How does a small antibody domain hold on to a helical surface where oily side chains lie right beside charged ones? Covering the oily parts can pay well, but stripping water from a charge is costly unless a polar partner takes its place. That is the problem on the protein FAM136A from Onchocercidae, and the binder facing it is a nanobody.

The target's sequence: MNLPEKRMKEAVDALIDDIDQSYLRGIHKKMFVCSSNCYDRSMNRDIVETCVEDCNKSVKSATGILQKELDNLQAQLNRCGMTCFDKATQKFGPDPAKYTEIQIKEFDEQLLNCACSCVDDHIRLLPNIRKRLIDSYQRFLK

The starting nanobody: QVQLVESGGGLVQPGRSLRLSCAASGYTGFIFRAAWYRQAPGKQRELVASIDVRGGTRYADSVKGRFTISRDNGKNTVYLQMNSLKPEDTAVYYCNVNGSDYWGQGTQVTVSS

A model of the two together, with the target as the first chain:
């Protein structure tokens, strides 16, 4: 496994674990308790379904906020990776199919080094992402 | 952890076709370039084909026109379509991503009458 991919995965997993333990588990627990109370045998089926949907709103909102932050982070990483590729083709030439074997080796090395910088830069954003998530959860849970 | 799992090899007669697959499970990074290499007994591992993130391809002269590399954008899977197979194509085939030092076990291709 490439070192930069492992570092990024571990850092993101740690953020998710922290948010899960600090916020999402509590929200999920409340949603399940809420949902269980919807299943009164005397209620119309449509009313039960609407009751469950209402109970799910906080979980959907909380997980949606987290997913949006992770999607934005992934999009930023993808742009950084494409910039790495484009910079390398500026240095070595626009058509990698024409590179010599020595050029391919140097090209791949430059891409790996650039990917490491991308990961380092984006790991530094995780504290800011955490703060935004916490601020959002506090506003929604009030 | 990236795990590369090659599949699709086998024993075939000359002139037949095989399609190799490489799945990069556990991958969380960006694949800039993927490649197929092969190694026959007693020989050095050689590049067969590569494909970059913008779709540019490269082929060894010995396989041009017979082999096609492709990738599935949605599944982190790389394919090698091998047509008109010859006995000299007999080798263990390996995939590689980003020029890394990691190699899977490979898949055996044997072309024999």
């Amino acid at each position: 496994m490439n070192l930069p991919e492992k570092r990024m995965k571990e850092a993101v997993d740690a953020l998710i674990d922290d948010i899960d333990q600090s916020y999402l588990r509590g929200i999920h627990k409340k949603m399940f308790v809420c949902s269980s109370n919807c299943y009164d045998r005397s209620m119309n089926r449509d009313i039960v379904e609407t009751c469950v949907e209402d109970c799910n709103k906080s979980v959907k909102s909380a997980t949606g906020i987290l997913q949006k932050e992770l999607d934005n982070l992934q999009a930023q990483l993808n742009r950084c990776g494409m910039t790495c590729f484009d910079k390398a083709t500026q240095k070595f030439g626009p058509d990698p199919a024409k590179y010599t074997e020595i050029q391919i080796k140097e090209f791949d090395e430059q891409l790996l080094n650039c990917a490491c910088s991308c990961v380092d830069d984006h790991i530094r954003l995780l504290p800011n992402i955490r703060k935004r998530l916490i601020d959002s959860y506090q506003r929604f849970l009030k | 952890q990236v795990q590369l799992v090659e599949s699709g090899g086998g024993l075939v007669q000359p002139g037949r076709s095989l399609r190799l697959s490489c799945a990069a499970s556990g991958y969380t990074g960006f694949i800039f370039r993927a490649a197929w290499y092969r190694q026959a007994p007693g020989k050095q591992r050689e590049l067969v084909a590569s494909i970059d993130v913008r779709g540019g391809t490269r082929y060894a002269d010995s396989v041009k026109g017979r082999f096609t590399i492709s990738r599935d954008n949605g599944k982190n899977t790389v394919y090698l379509q091998m047509n008109s197979l010859k006995p000299e194509d007999t080798a263990v085939y390996y995939c590689n991503v980003n020029g890394s030092d990691y190699w899977g076990q490979g898949t055996q291709v044997t072309v024999s009458s």

The structures and binding outcomes here are all predictions, with no experimental measurement behind them. Residues are numbered sequentially along each chain, without an antibody numbering scheme. Each mutant carries one substitution in the nanobody and is compared with the reference, the best design so far.

Does Phe30→Glu hurt the nanobody's binding? Yes, the predicted loss is large. In the reference, this ring in the first binding loop, CDR1, lies against the target's Asn78, Gly81 and Met82. The mutant has no reliable modelled placement, so its contacts are unknown, but a carboxylate is probably a poor fit for an uncharged patch with nothing to offset its charge.

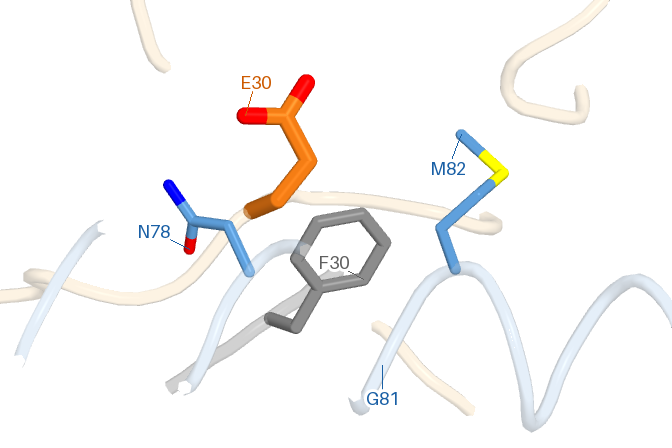
Phe30→Glu by the target's Asn78, Gly81 and Met82, with the old side chain in gray, the new one in orange and target residues in blue. Each close-up shows one of several predicted models, with close polar atoms joined by dashes; some don't hold up in repeat predictions, and the text doesn't count them.

Would you expect Gly29→Tyr to loosen the hold on the target? Yes, it is predicted to loosen. This CDR1 glycine only grazes the target's Glu5, and with tyrosine the complex settles into no trustworthy arrangement. The ring may be too bulky here, or the loop may miss glycine's flexibility.

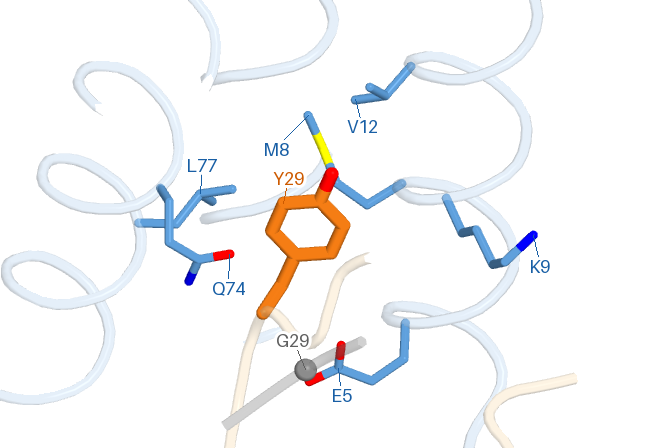
Gly29→Tyr, with the target's Glu5, Met8, Lys9, Val12, Gln74 and Leu77.

What verdict would you give Arg33→Ile? Very unfavourable; predicted binding drops sharply. Arg33, also in CDR1, forms a salt bridge with the target's Asp108, whereas the mutant cannot be placed with any certainty. A short, branched hydrocarbon plausibly makes a poor neighbour for that acid.

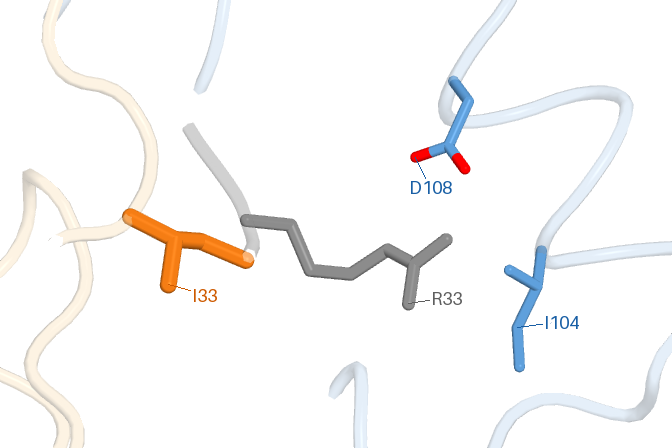
Arg33→Ile near the target's Ile104 and Asp108.

Does Val53→Tyr hurt binding? Yes, the prediction is weaker. This CDR2 valine rests on the target's Met82 and Phe85. Tyrosine keeps both contacts and adds a hydrogen bond to the target's Asp86, but the nanobody shifts and its Arg54 loses touch with Met82. The new bond apparently fails to pay for accommodating the ring.

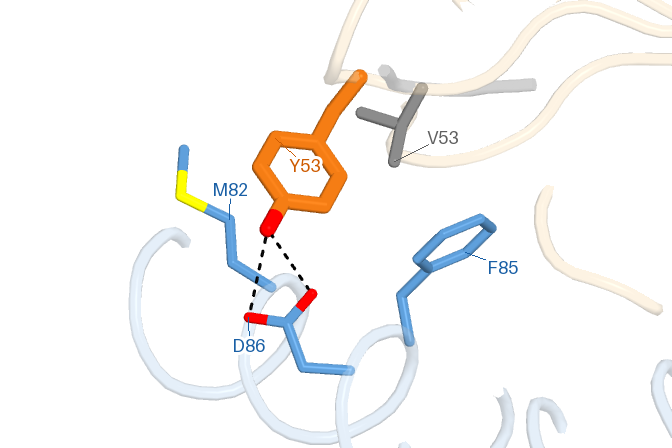
Val53→Tyr beside the target's Met82, Phe85 and Asp86.

Would you expect Gly99→Leu to weaken the grip? Yes, the modelled grip is weaker. Gly99, in CDR3, just brushes the target's Asp108, and leucine presses against it. The added contact puts a greasy group on a charge, which may cost Asp108 some water while offering nothing in exchange.

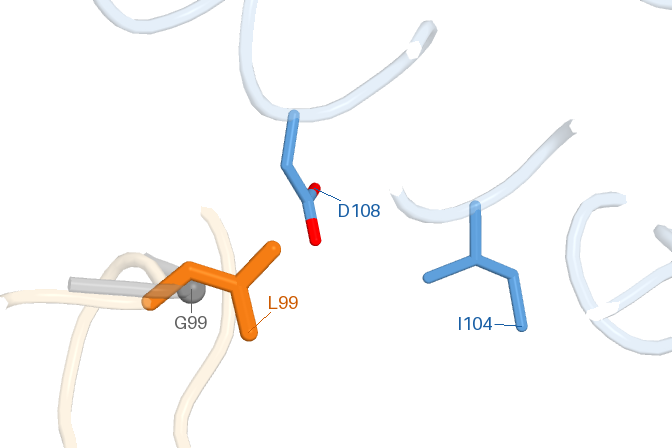
Gly99→Leu with the target's Ile104 and Asp108.

What is the verdict on Arg54→Tyr? Strongly unfavourable; computed binding falls a long way. This CDR2 arginine does double duty, lying along the target's Met82 and Phe85 while forming a salt bridge with Asp86. No dependable binding geometry emerges for the mutant. Tyrosine can cover nonpolar surface, but it cannot supply the positive charge, which is a likely reason for the loss.

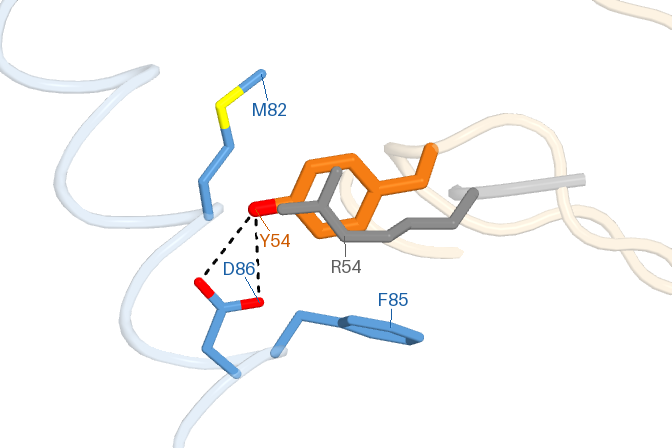
Arg54→Tyr next to the target's Met82, Phe85 and Asp86.

Does Arg33→Pro hurt binding? Yes, severely, according to the prediction. Proline cannot reproduce arginine's salt bridge to the target's Asp108, and the mutant's position on the target is unresolved. Like isoleucine, it is short and uncharged, and it may also strain the backbone.

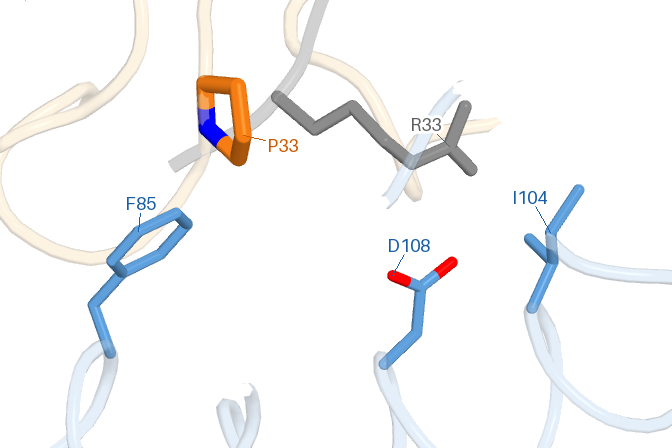
Arg33→Pro, shown with the target's Phe85, Ile104 and Asp108.

Would you expect Phe30→Ile to loosen the hold? No, it is predicted to tighten it. Where phenylalanine lay against the target's Asn78, Gly81 and Met82, isoleucine keeps Gly81 and reaches Leu77, Ala115 and Cys118, a nonpolar cluster that seems to suit a compact aliphatic side chain.

The nanobody shifts too. Its Thr28 gains a hydrogen bond to the backbone of the target's Lys9, and the backbones of its Gly29 and Asn73 bond to the target's Gln74 and Asn78, respectively. In exchange, its Phe32 leaves the target's Phe85, and its Arg58 loses a bond to the backbone of the target's Tyr99. The gain may belong to this whole rearrangement. The Ile30 mutant becomes the reference.

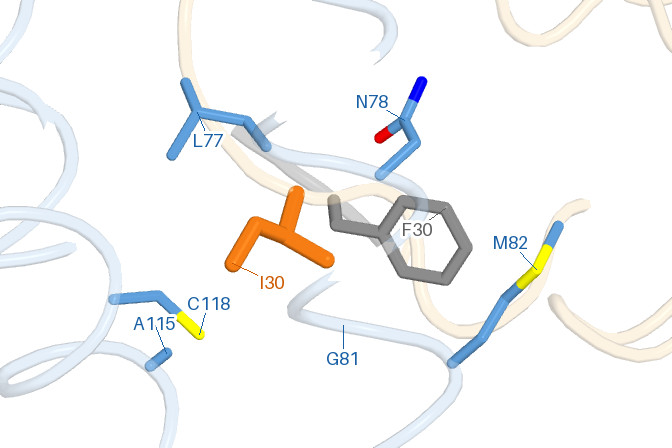
Phe30→Ile among the target's Leu77, Asn78, Gly81, Met82, Ala115 and Cys118.

How would you judge Arg54→Asn? Unfavourable; expected binding goes down steeply. In the new reference, arginine still spans the target's Met82 and Phe85 and pairs with Asp86. The asparagine mutant finds no convincing fit. Polarity alone seems insufficient when both length and charge are gone.

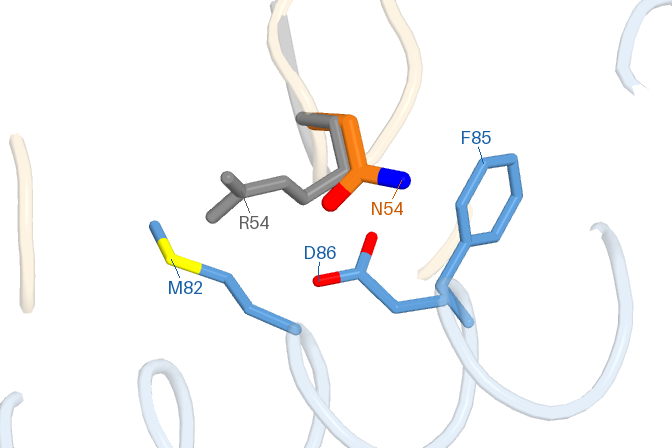
Arg54→Asn, with the mutant laid onto the earlier design's pose, by the target's Met82, Phe85 and Asp86.

Does Ile30→Tyr hurt binding? No, predicted binding is essentially unchanged. Tyrosine gives up isoleucine's contacts with the target's Leu77, Gly81, Ala115 and Cys118 and merely skims Asn78. The nanobody moves, losing the hydrogen bonds from its Thr28 and Gly29. Its Phe32 trades the target's Cys84 for Met82 and Phe85, while its Arg33 picks up the target's Phe107. Those gains may offset the losses, and the reference keeps Ile30.

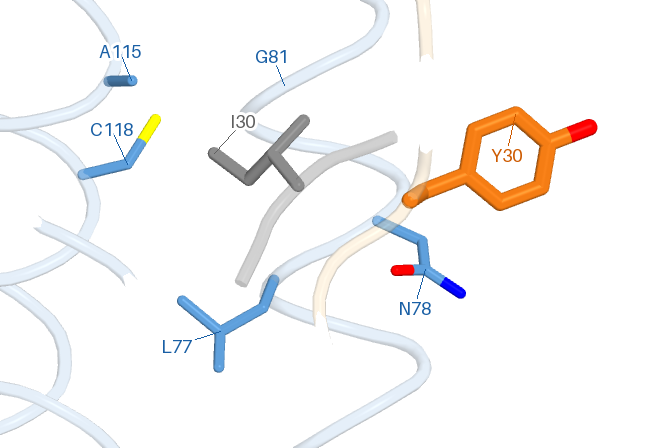
Ile30→Tyr with the target's Leu77, Asn78, Gly81, Ala115 and Cys118.

Would you expect Arg33→Lys to loosen the hold? No, the computed hold is about the same. Yet lysine makes no consistent target contact in place of the salt bridge with the target's Asp108, so that bridge looks dispensable in this reference. Compared with isoleucine and proline, both tried in the starting design, lysine may succeed by keeping a long, positive side chain near the acid. Arg33 stays.

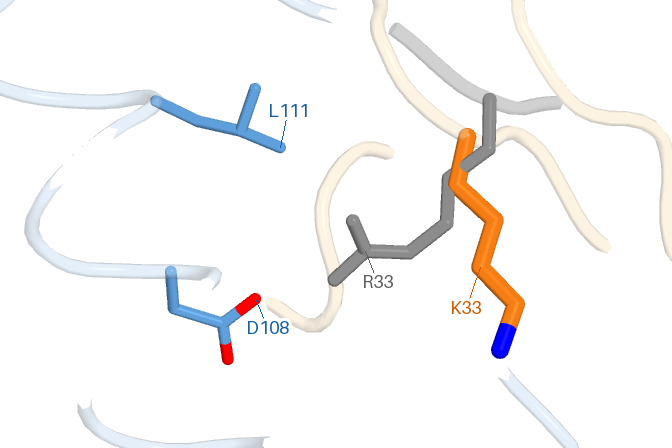
Arg33→Lys near the target's Asp108 and Leu111.

What verdict would you give Phe32→Tyr? Unfavourable; predicted binding falls by a wide margin. This CDR1 ring nestles among the target's Gly81, Cys84, Leu111 and Ala115. With just a hydroxyl added, the nanobody has no well-defined docking position. The pocket probably lacks either the room or a polar partner for it.

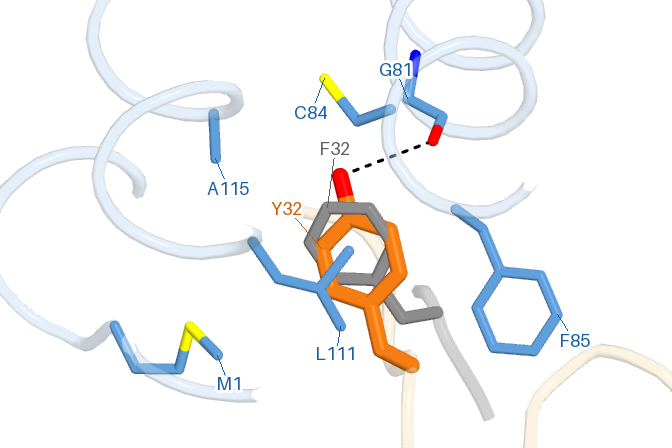
Phe32→Tyr amid the target's Met1, Gly81, Cys84, Phe85, Leu111 and Ala115.

Does Arg54→Tyr hurt binding with Ile30 in place? Yes, the prediction worsens, though less drastically than in the starting design. This time tyrosine can be seen covering the target's Met82, Phe85 and Asp86, as arginine does, with a hydrogen bond to Asp86 replacing the salt bridge. Since the same residues are contacted, the missing charge is the likeliest explanation.

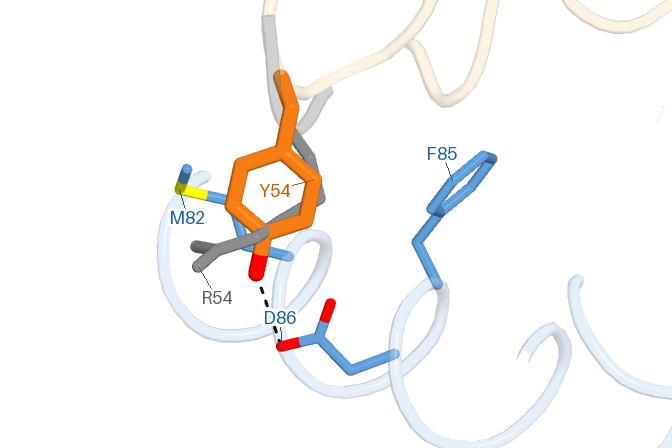
Arg54→Tyr against the target's Met82, Phe85 and Asp86.

Would you expect Val53→Ile to loosen the grip? No, the modelled grip tightens. Both side chains touch the target's Gly81, Met82 and Phe85, so no new partner explains the gain. Isoleucine's extra carbon may simply fill the space better, without the disruption seen with tyrosine. The reference now carries Ile30 and Ile53.

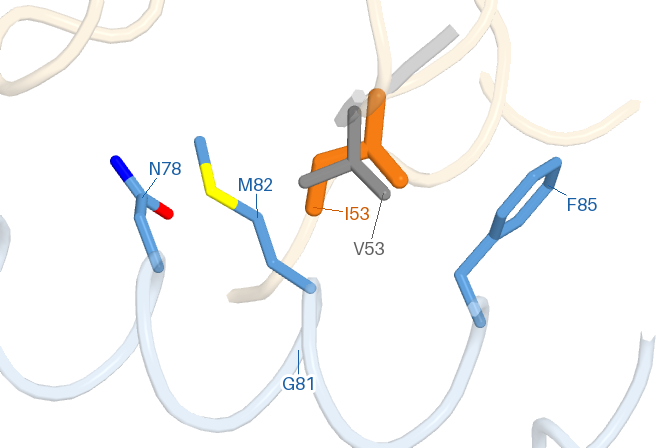
Val53→Ile beside the target's Asn78, Gly81, Met82 and Phe85.

What is your verdict on Phe32→Val? Unfavourable; the computed drop in binding is large. In this reference the ring touches the target's Gly81, Cys84, Phe85, Leu111 and Ala115, and valine retains only Leu111. The nanobody's Ile30 also loses the target's Gly81, and its framework Asn76 loses the target's Gln74. Being nonpolar is apparently not enough when the side chain is too small for the pocket.

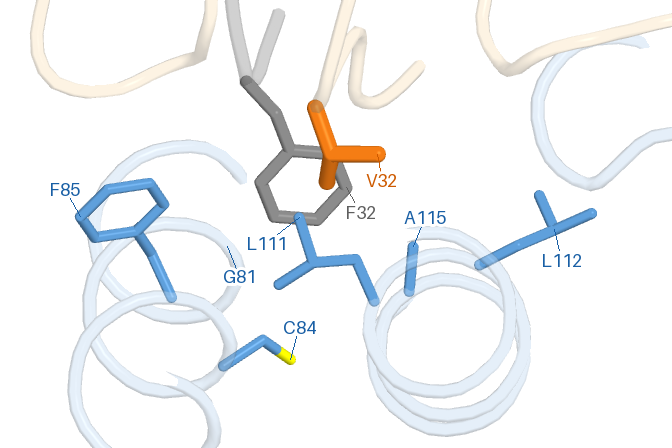
Phe32→Val with the target's Gly81, Cys84, Phe85, Leu111, Leu112 and Ala115.

Does Ile30→Tyr hurt binding alongside Ile53? Yes, it is predicted to hurt badly. Isoleucine sits against the target's Leu77, Gly81, Ala115 and Cys118, while the mutant yields no credible placement. The same substitution was neutral with Val53. Perhaps Ile53 hinders the shift that made room for tyrosine, though no contacts are available to confirm it.

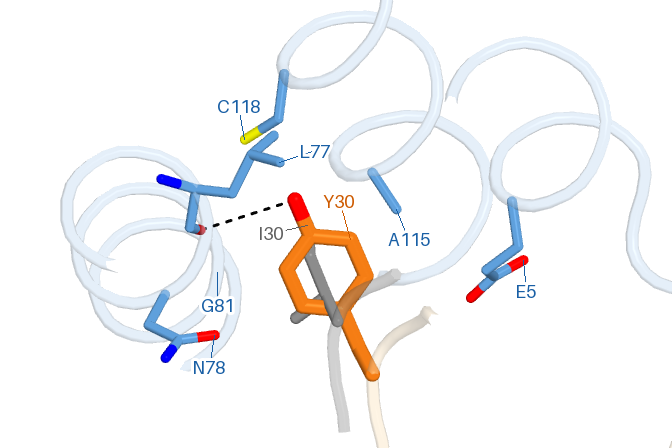
Ile30→Tyr around the target's Glu5, Leu77, Asn78, Gly81, Ala115 and Cys118.

Would you expect Gly29→Ala to loosen the hold? No, the predicted hold barely changes. Alanine preserves glycine's backbone hydrogen bond to the target's Gln74. The nanobody's Asn73 gains contact with the target's Asn78, while its Thr28 loses the bond to the backbone of the target's Lys9. A methyl group seems tolerable where tyrosine, in the starting design, was not. The reference keeps Gly29.

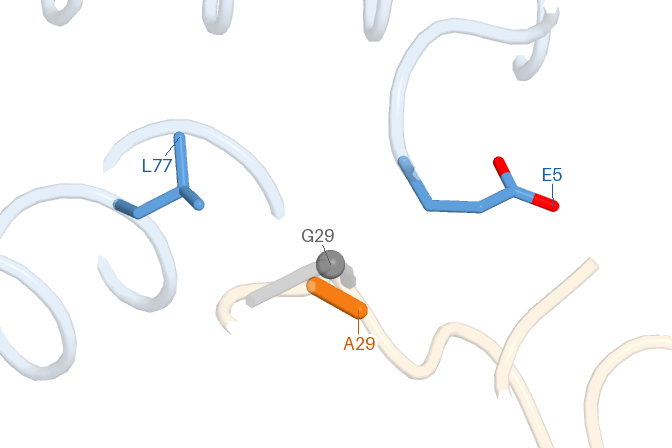
Gly29→Ala near the target's Glu5 and Leu77.

The best design overall carries Phe30→Ile and Val53→Ile. Its predicted binding is far better than that of the starting nanobody, although confidence in the modelled interface is only moderate.

Its sequence: QVQLVESGGGLVQPGRSLRLSCAASGYTGIIFRAAWYRQAPGKQRELVASIDIRGGTRYADSVKGRFTISRDNGKNTVYLQMNSLKPEDTAVYYCNVNGSDYWGQGTQVTVSS

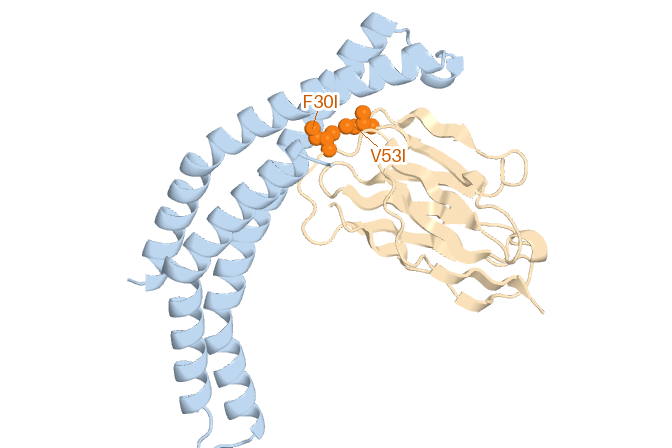
The whole final complex, with the target in pale blue, the nanobody in pale orange and the side chains that differ from the start as orange spheres.

So what does this target want? The predictions favour a closely fitted nonpolar core. The nanobody's position 32 does best with phenylalanine, filling the pocket formed by the target's Gly81, Cys84, Phe85, Leu111 and Ala115. Isoleucine suits position 30, against the target's Leu77, Ala115 and Cys118, and position 53, against its Met82 and Phe85.

Around that core, they favour long, positive side chains facing the target's acids: arginine at position 54 for Asp86, and arginine or lysine at position 33 near Asp108. Position 29 is best kept small, with its backbone bonded to the target's Gln74.

The predictions argue against shrinking the ring at position 32 or adding a hydroxyl to it, putting an acid at 30, removing the charge at 33 or 54, and pressing leucine against the target's Asp108 from position 99. Tyrosine brings no predicted gain anywhere it is tried, and at position 30 its cost depends on the rest of the design.